A proline in an exposed loop, flanked by an isoleucine and a serine, marked the middle of the site on this target, the putative pyridoxamine 5'-phosphate oxidase domain of a protein from an Anaerolineales bacterium. Nearby lay a strand and a helix bearing a tryptophan. The binder was a nanobody, numbered here sequentially along its chain.

Target sequence: MLDHLRQRAVEALSSVHSVTLSTYGAAELQASSLPCEAVGLHLYLLLPIPSDHLLNLENHADVVVTTPLWQLRGTAVVLEAAACLPRLNLCHKPEAQWSRLVEIRPSQLNLRHPTKGGLIGWGFSETIDIDT

Starting nanobody: QVQLVETGGGLVQAGGSLRLSCAASGSISSYKALGWFRQAPGKEREFVATINVKSSRKYYADSVKGRFTISRDNGKNMVYLQMHSLKPEDTAIYYCAALAGGPSDSPYAYSYWGQGTQVTVSS

This is the structural model for those sequences.
Amino acid sequence: MLDHLRQRAVEALSSVHSVTLSTYGAAELQASSLPCEAVGLHLYLLLPIPSDHLLNLENHADVVVTTPLWQLRGTAVVLEAAACLPRLNLCHKPEAQWSRLVEIRPSQLNLRHPTKGGLIGWGFSETIDIDT
Amino acid sequence: QVQLVETGGGLVQAGGSLRLSCAASGSISSYKALGWFRQAPGKEREFVATINVKSSRKYYADSVKGRFTISRDNGKNMVYLQMHSLKPEDTAIYYCAALAGGPSDSPYAYSYWGQGTQVTVSS
């Protein structure tokens, strides 16, 4: 049971190439659509060095990440400049030069299911707890 | 329409100094950040420095930290790059660029660029 849930979480994270990141802090509420890459249960993003998201993350690491098919809650870790993982396509883009790599560590993932009538609603979601 | 115009490039001996200027058109509220980049012949474009418009936080590439200073003029869309202790490897075309925050702009990219100004550092 638990291994199936974790595998489904890995598949959900790897199924998308962009997400909406939401942060809150000194720059107030910020939300942006960003390219992403997944490795196992971690999600990776580039944030431009002067971004308001990075200002928020200095004092508040809790984030929400949303796609049409799922939403997660977790924490963000801003990695050292130029410390990119070799497998990440994001790290080979020119933009990495003026960005920080951010690792998203999910604690909870809500998978959305289509409703009758074709609408996707949060009331018909499956929650996977990743952080024990 | 955003226009960026660089001035202040030139020829200088190693160890010398130059100050580059960039005039940015449009409303200041339409820019998230202004920055300097450079490109030497046959090389990829390289990040140099950037400044956040609202917070005035400054950021530098490791290769120029301690030698270059980015600044803004108060109340104006002007950004400067003060360069000290210049080395031959600093020889490049220097570009001013803007990270705009519009809904159609890439959240990654400096989307608006000047024509560039040549900096040449002789040994």

All structures and outcomes were computed, by comparing predicted interfaces, and none was measured.

In the starting model, the binder's CDR1 and CDR2 gathered around that proline, target P50, while CDR3 reached target P48 and its surroundings. Binder framework residues F37 and F47 lay against target W98, and the backbones of binder R45 and F47 hydrogen-bonded to target Q97.

Round 1 tried Y59R in CDR2, where the tyrosine rested against target I49 and P50. The edit was predicted to destabilize the complex. The variant could not be placed reliably, so its contacts were unknown. A flexible, charged chain was probably a poor substitute for a flat ring on these nonpolar residues.

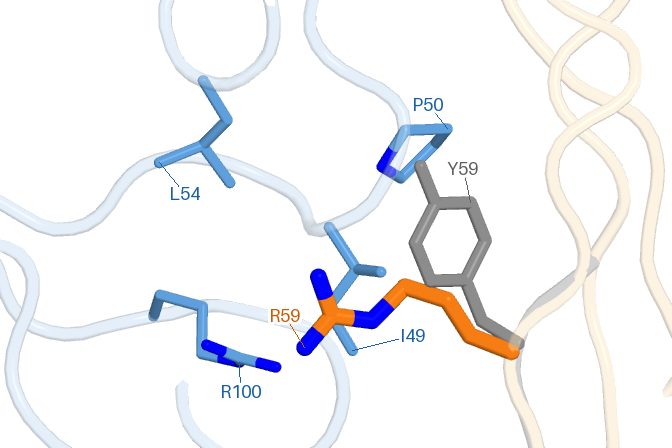
Y59R laid onto the earlier pose near target I49, P50, L54 and R100, with the old side chain gray, the new one orange and target residues blue. Only one of the repeated predictions is pictured each time, with dashes for its possible hydrogen bonds; the text follows the consensus of the predictions, so the two can differ.

In round 2, Y110L replaced a CDR3 tyrosine that leaned on target W98. The modelled interaction stayed about as strong. The leucine made no lasting contact, but the binder shifted and its A97, L99 and W113 met W98, which may have made up for the missing ring. Y110 was retained.

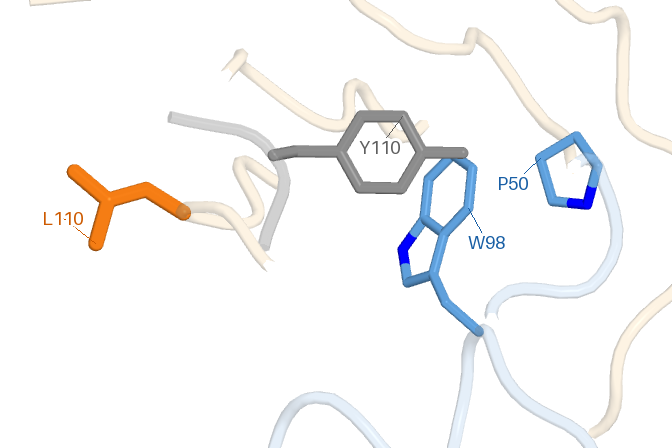
Y110L with target P50 and W98.

Round 3 enlarged the neighbouring CDR3 residue with A109W. The alanine had only grazed target W98. Predicted binding was essentially unchanged, and the edit was set aside. The tryptophan did reach target L34, P48 and E95, so there was room for it, but the contacts did not explain why the added surface brought no benefit.

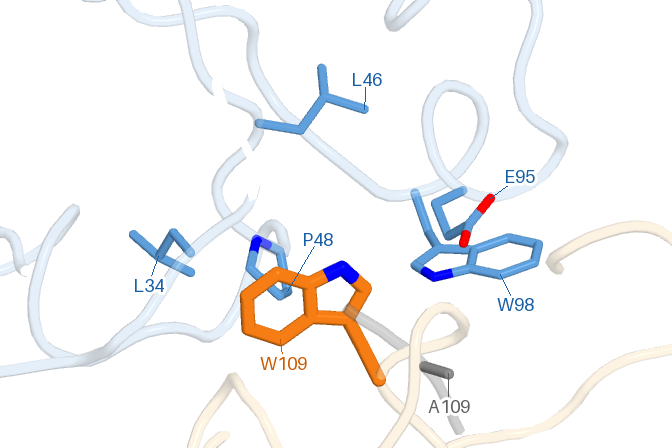
A109W among target L34, L46, P48, E95 and W98.

A33P, in round 4, altered a CDR1 alanine that sat against target P50. This variant was predicted to bind more weakly. The new proline did not stay on the target, and binder Y59 also lost P50, although binder T50 gained target I49 and binder K54 reached target A27. Proline's extra bulk or constrained backbone may have disturbed the fit around P50.

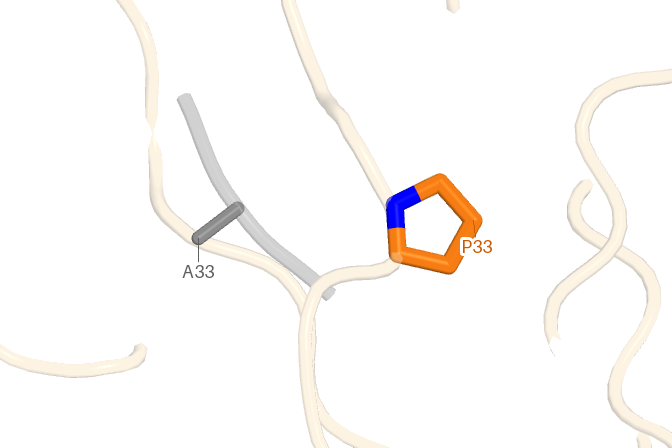
A33P, with the old binder laid onto the new pose and no target residue near enough to draw.

Round 5 made the edit L99Q in CDR3, where the leucine lay against target P48. The modelled interaction got weaker. Glutamine only brushed P48 and P50, and a new hydrogen bond from binder Y108 to the backbone of target L46 did not compensate. The proline ring of P48 probably suited a branched hydrocarbon better than a polar amide.

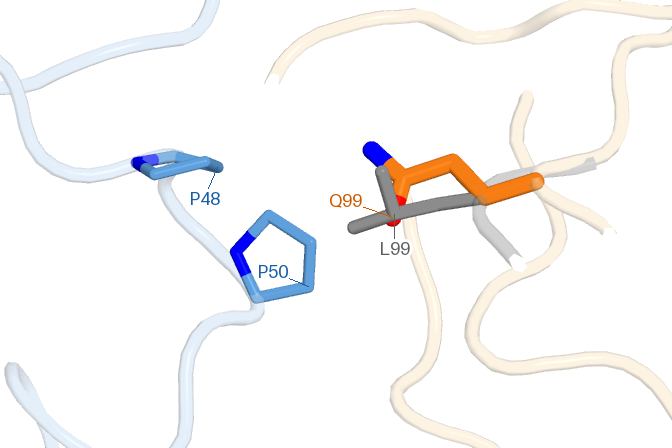
L99Q beside target P48 and P50.

Round 6 returned to the alanine against target P50, with A33V. It was predicted to destabilize the complex severely, and no dependable binding arrangement emerged. Valine and proline are both larger than alanine, so the two results together suggested a pocket with space for little more than a methyl group.

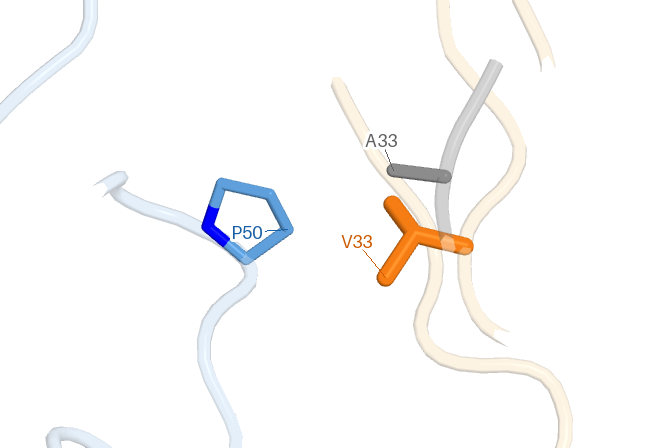
A33V beside target P50.

For round 7, Y59D put aspartate in place of the ring covering target I49 and P50. Binding was predicted to be weaker. The short side chain still touched I49 but no longer P50. Since both charges had now fared worse here, the likely need was for a broad, largely nonpolar face.

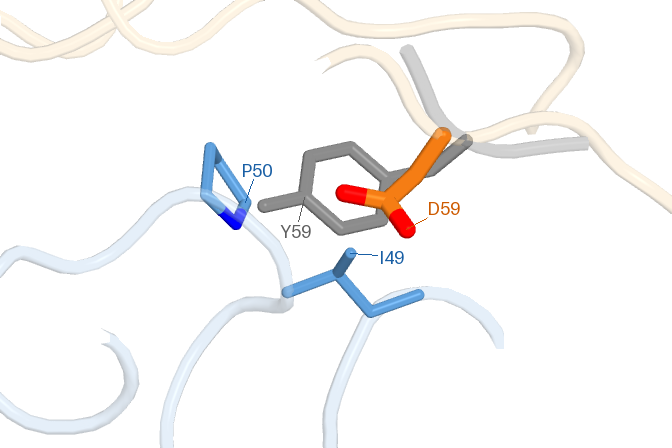
Y59D with target I49 and P50.

The edit in round 8 was R57W. This CDR2 arginine formed a salt bridge with target E58 and lay along target L55. The modelled interaction became much weaker, and the binder's position was left uncertain. Tryptophan cannot pair with a glutamate's charge, and its rigid bulk may also have fitted badly against the helix.

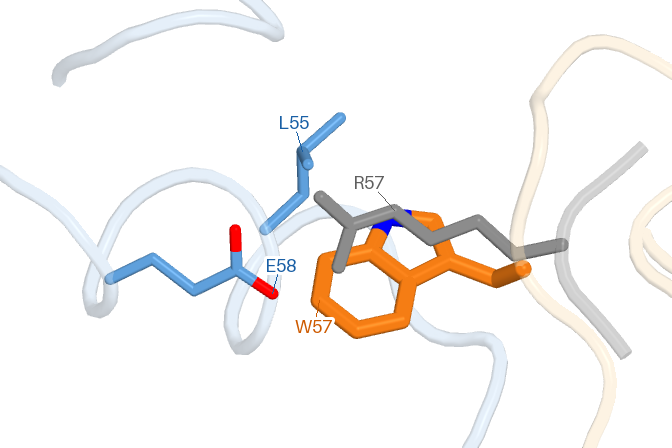
R57W laid onto the earlier pose near target L55 and E58.

Round 9 tested Y110R, again removing the tyrosine on target W98. No clear change in stability was predicted, and the starting sequence remained the best design so far. Arginine found no steady partner. The binder moved, bringing its A97 and L99 onto W98 and its F37 onto target Q97. As with leucine, neighbours seemed able to cover for the tyrosine.

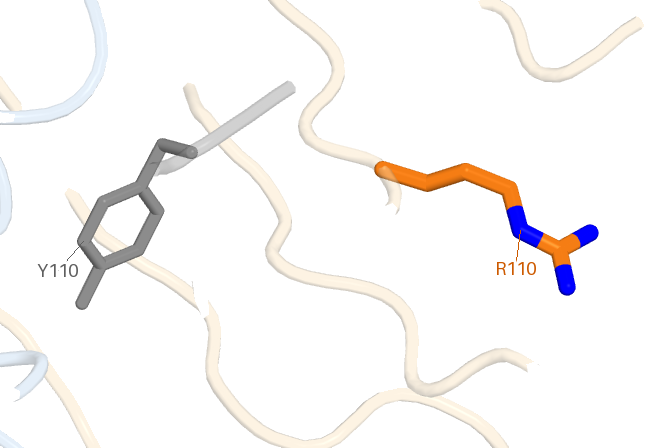
Y110R, with the old binder laid onto the new pose and no target residue within drawing range.

In round 10, N52M changed a CDR2 asparagine whose side chain hydrogen-bonded to the backbone of target P50. The edit was predicted to destabilize the complex. Methionine lay against P50 but could not supply that bond, and binder T50 and Y59 both lost their hold on the proline. The asparagine had probably helped align the loop.

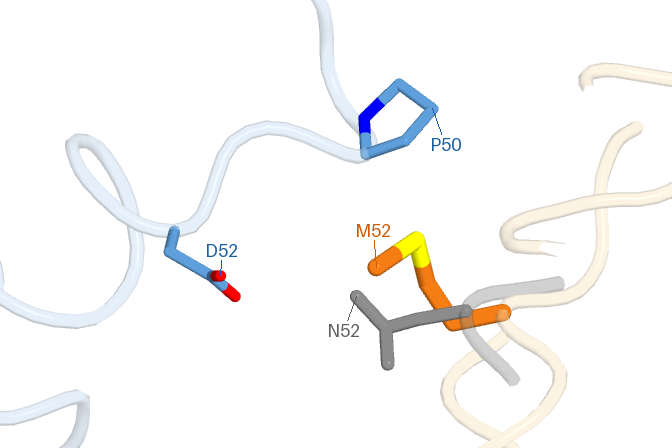
N52M near target P50 and D52.

Round 11 put a ring at the same position with N52Y, again replacing the amide bonded to the target P50 backbone. Once more the modelled interaction got weaker, this time without a trustworthy pose. Tyrosine can donate a hydrogen bond, but its hydroxyl lies much farther out. Both replacements pointed to a need for a short polar side chain.

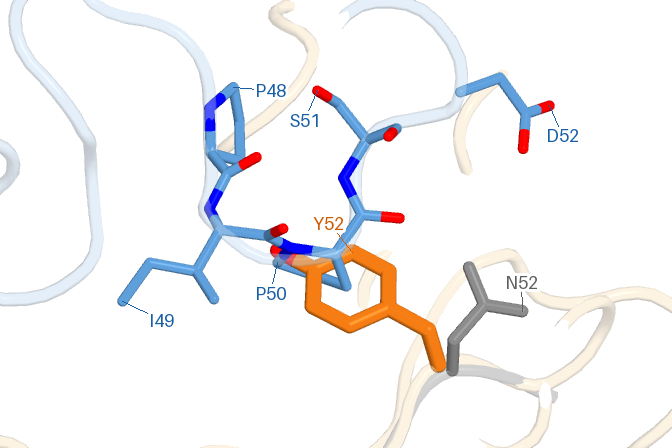
N52Y laid onto the earlier pose near target P48, I49, P50, S51 and D52.

Round 12 tried Y108M in CDR3, where the tyrosine contacted target P35, L46 and E95. The variant was predicted to bind far more tightly and became the best design so far. Methionine occupied a different spot, among target S32, L34, P48 and S51, and its backbone hydrogen-bonded to the backbone of target S33. The slim, flexible side chain apparently fitted between the strand and the proline loop, letting CDR3 come close enough for main-chain pairing.

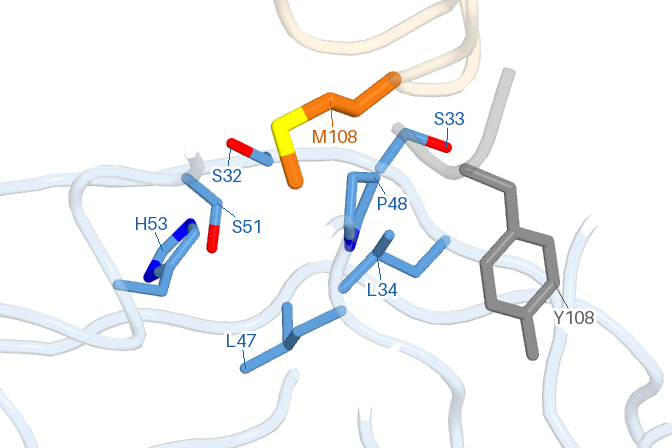
Y108M, with the old binder laid onto the new pose, among target S32, S33, L34, L47, P48, S51 and H53.

With M108 carried forward, round 13 added S104R at a CDR3 serine that just skimmed target S33. It was predicted to destabilize the complex sharply. The arginine held no contact, the binder shifted, and M108 lost target S32 and S51 along with its backbone bond to S33. A long, charged residue here probably upset the loop shape that seated the methionine.

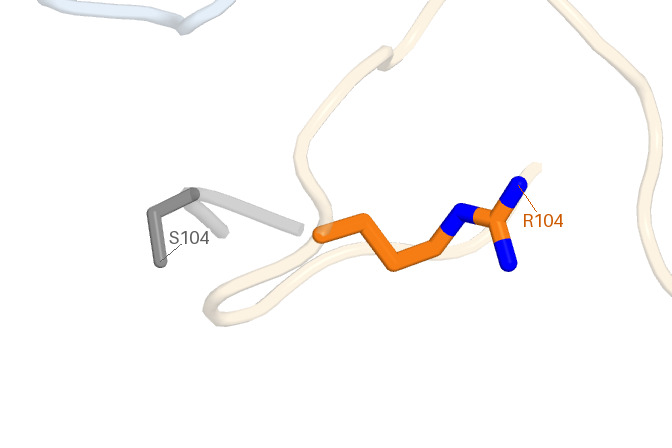
S104R, with the old binder laid onto the new pose and no target residue close enough to show.

Round 14 made T50N in CDR2, where the binder's threonine pressed against target P50. Predicted binding was far weaker, and the model settled on no credible pose. Asparagine lacks threonine's methyl group and branching, and it may have pushed a polar amide into a snug, nonpolar contact.

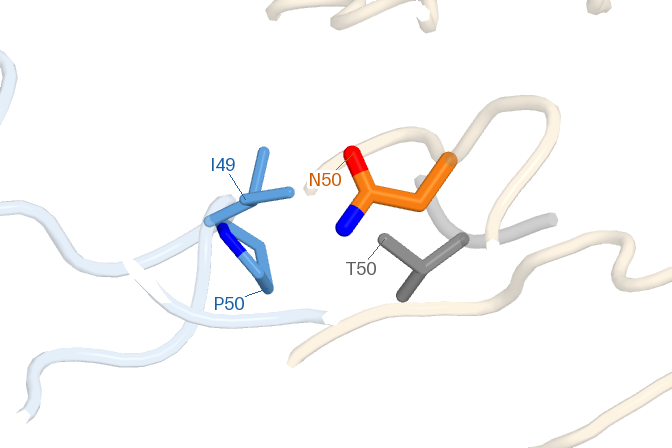
T50N with target I49 and P50.

K32Y followed in round 15, at a CDR1 lysine in only glancing contact with target Q30 and D52. The modelled interaction got weaker. Tyrosine met target S51, but the binder moved. Its F47 gained target I49 while losing the hydrogen bond to target Q97, its R57 lost the salt bridge to target E58, and its M108 left target S32. Accommodating the ring seemed to cost more across the interface than it earned locally.

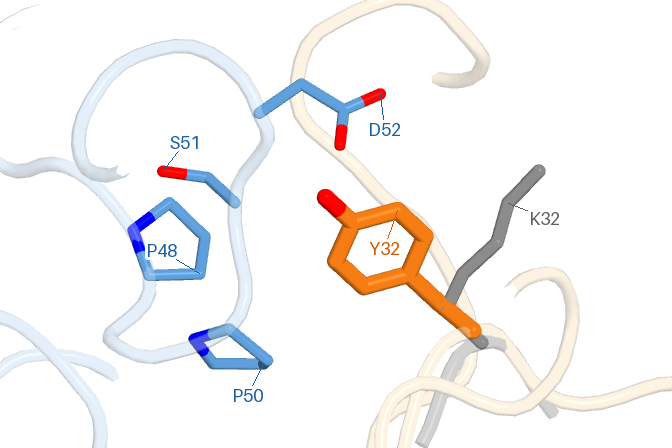
K32Y, with the old binder laid onto the new pose, near target P48, P50, S51 and D52.

Round 16 tried P103S at a CDR3 proline that had no stable contact with the target. The edit was predicted to stabilize the complex, and this variant, which also carried M108, became the best design so far. Serine itself hardly touched target S33. However, the backbone of binder G101 now hydrogen-bonded to target S32, binder G102 paired backbone to backbone with S33, and binder F47 reached target I49. Removing proline's constraint probably let the glycines lie along the strand.

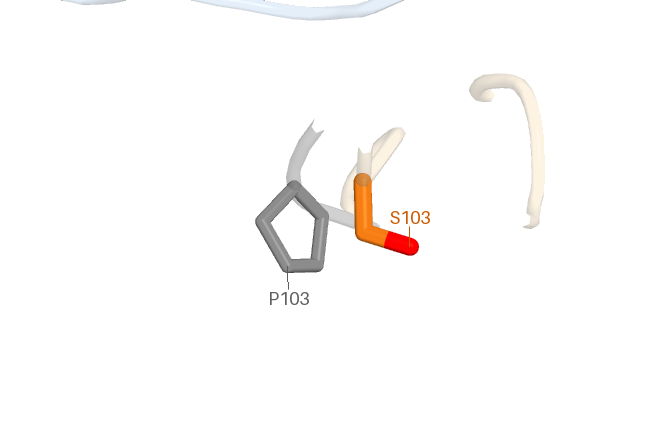
P103S, with no target residue near enough to be drawn.

Round 17 applied L99P to that design, replacing the CDR3 leucine on target P48. The variant was predicted to bind much more weakly. Proline kept no contact and the binder shifted. Binder F47 gained packing on target Q97 but left target I49, binder Y59 left target P50, and the bond from binder G101 to target S32 disappeared. Like glutamine, proline failed to cover P48, and it may also have bent the base of the loop.

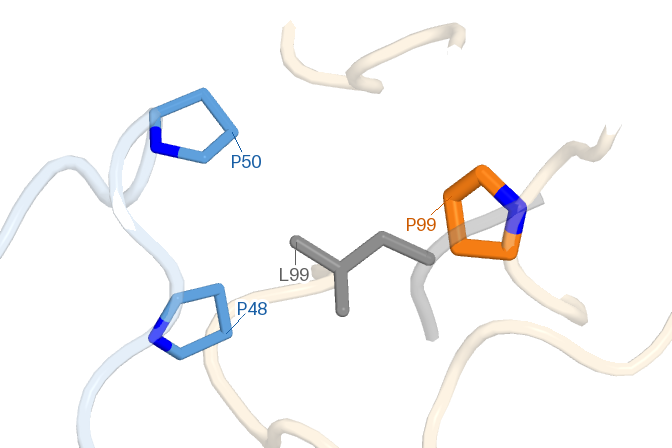
L99P near target P48 and P50.

The best design overall came from round 16 and carried Y108M and P103S. It was predicted to bind far more tightly than the starting nanobody, with a confidently modelled interface.

Final nanobody: QVQLVETGGGLVQAGGSLRLSCAASGSISSYKALGWFRQAPGKEREFVATINVKSSRKYYADSVKGRFTISRDNGKNMVYLQMHSLKPEDTAIYYCAALAGGSSDSPMAYSYWGQGTQVTVSS

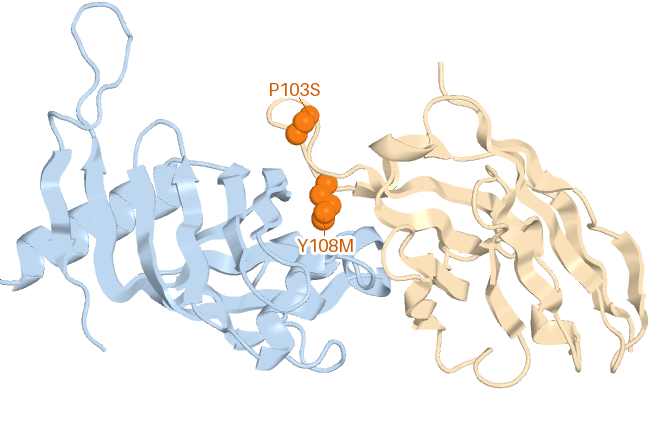
The whole final complex, with the target pale blue, the binder pale orange and the side chains that differ from the start as orange spheres.

For this target, the predictions favored a close fit around the loop from P48 to P50. That meant a tiny alanine at binder position 33, a compact threonine at 50, an aromatic face at 59 and leucine at 99. They also favored a short amide at binder 52, which in the final model bonded to the target P50 backbone and to target D52, and arginine at binder 57 opposite target E58.

Along the target strand from S32 to L34, the predictions favored a CDR3 able to offer its backbone, with slender methionine at 108, serine rather than proline at 103, and a small residue kept at 104. Binder F37, R45 and F47 held the target's Q97 and W98, though they were never edited. Binder positions 109 and 110 tolerated the changes tried, without gain.

The models argued against extra bulk at binder 32, 33, 52 and 104, charge at 59, polar amides at 50 and 99, proline at 33 or 99, and giving up the salt bridge at 57. A new side-chain contact was not enough on its own, and both predicted gains came with new hydrogen bonds from the CDR3 backbone to the target's strand.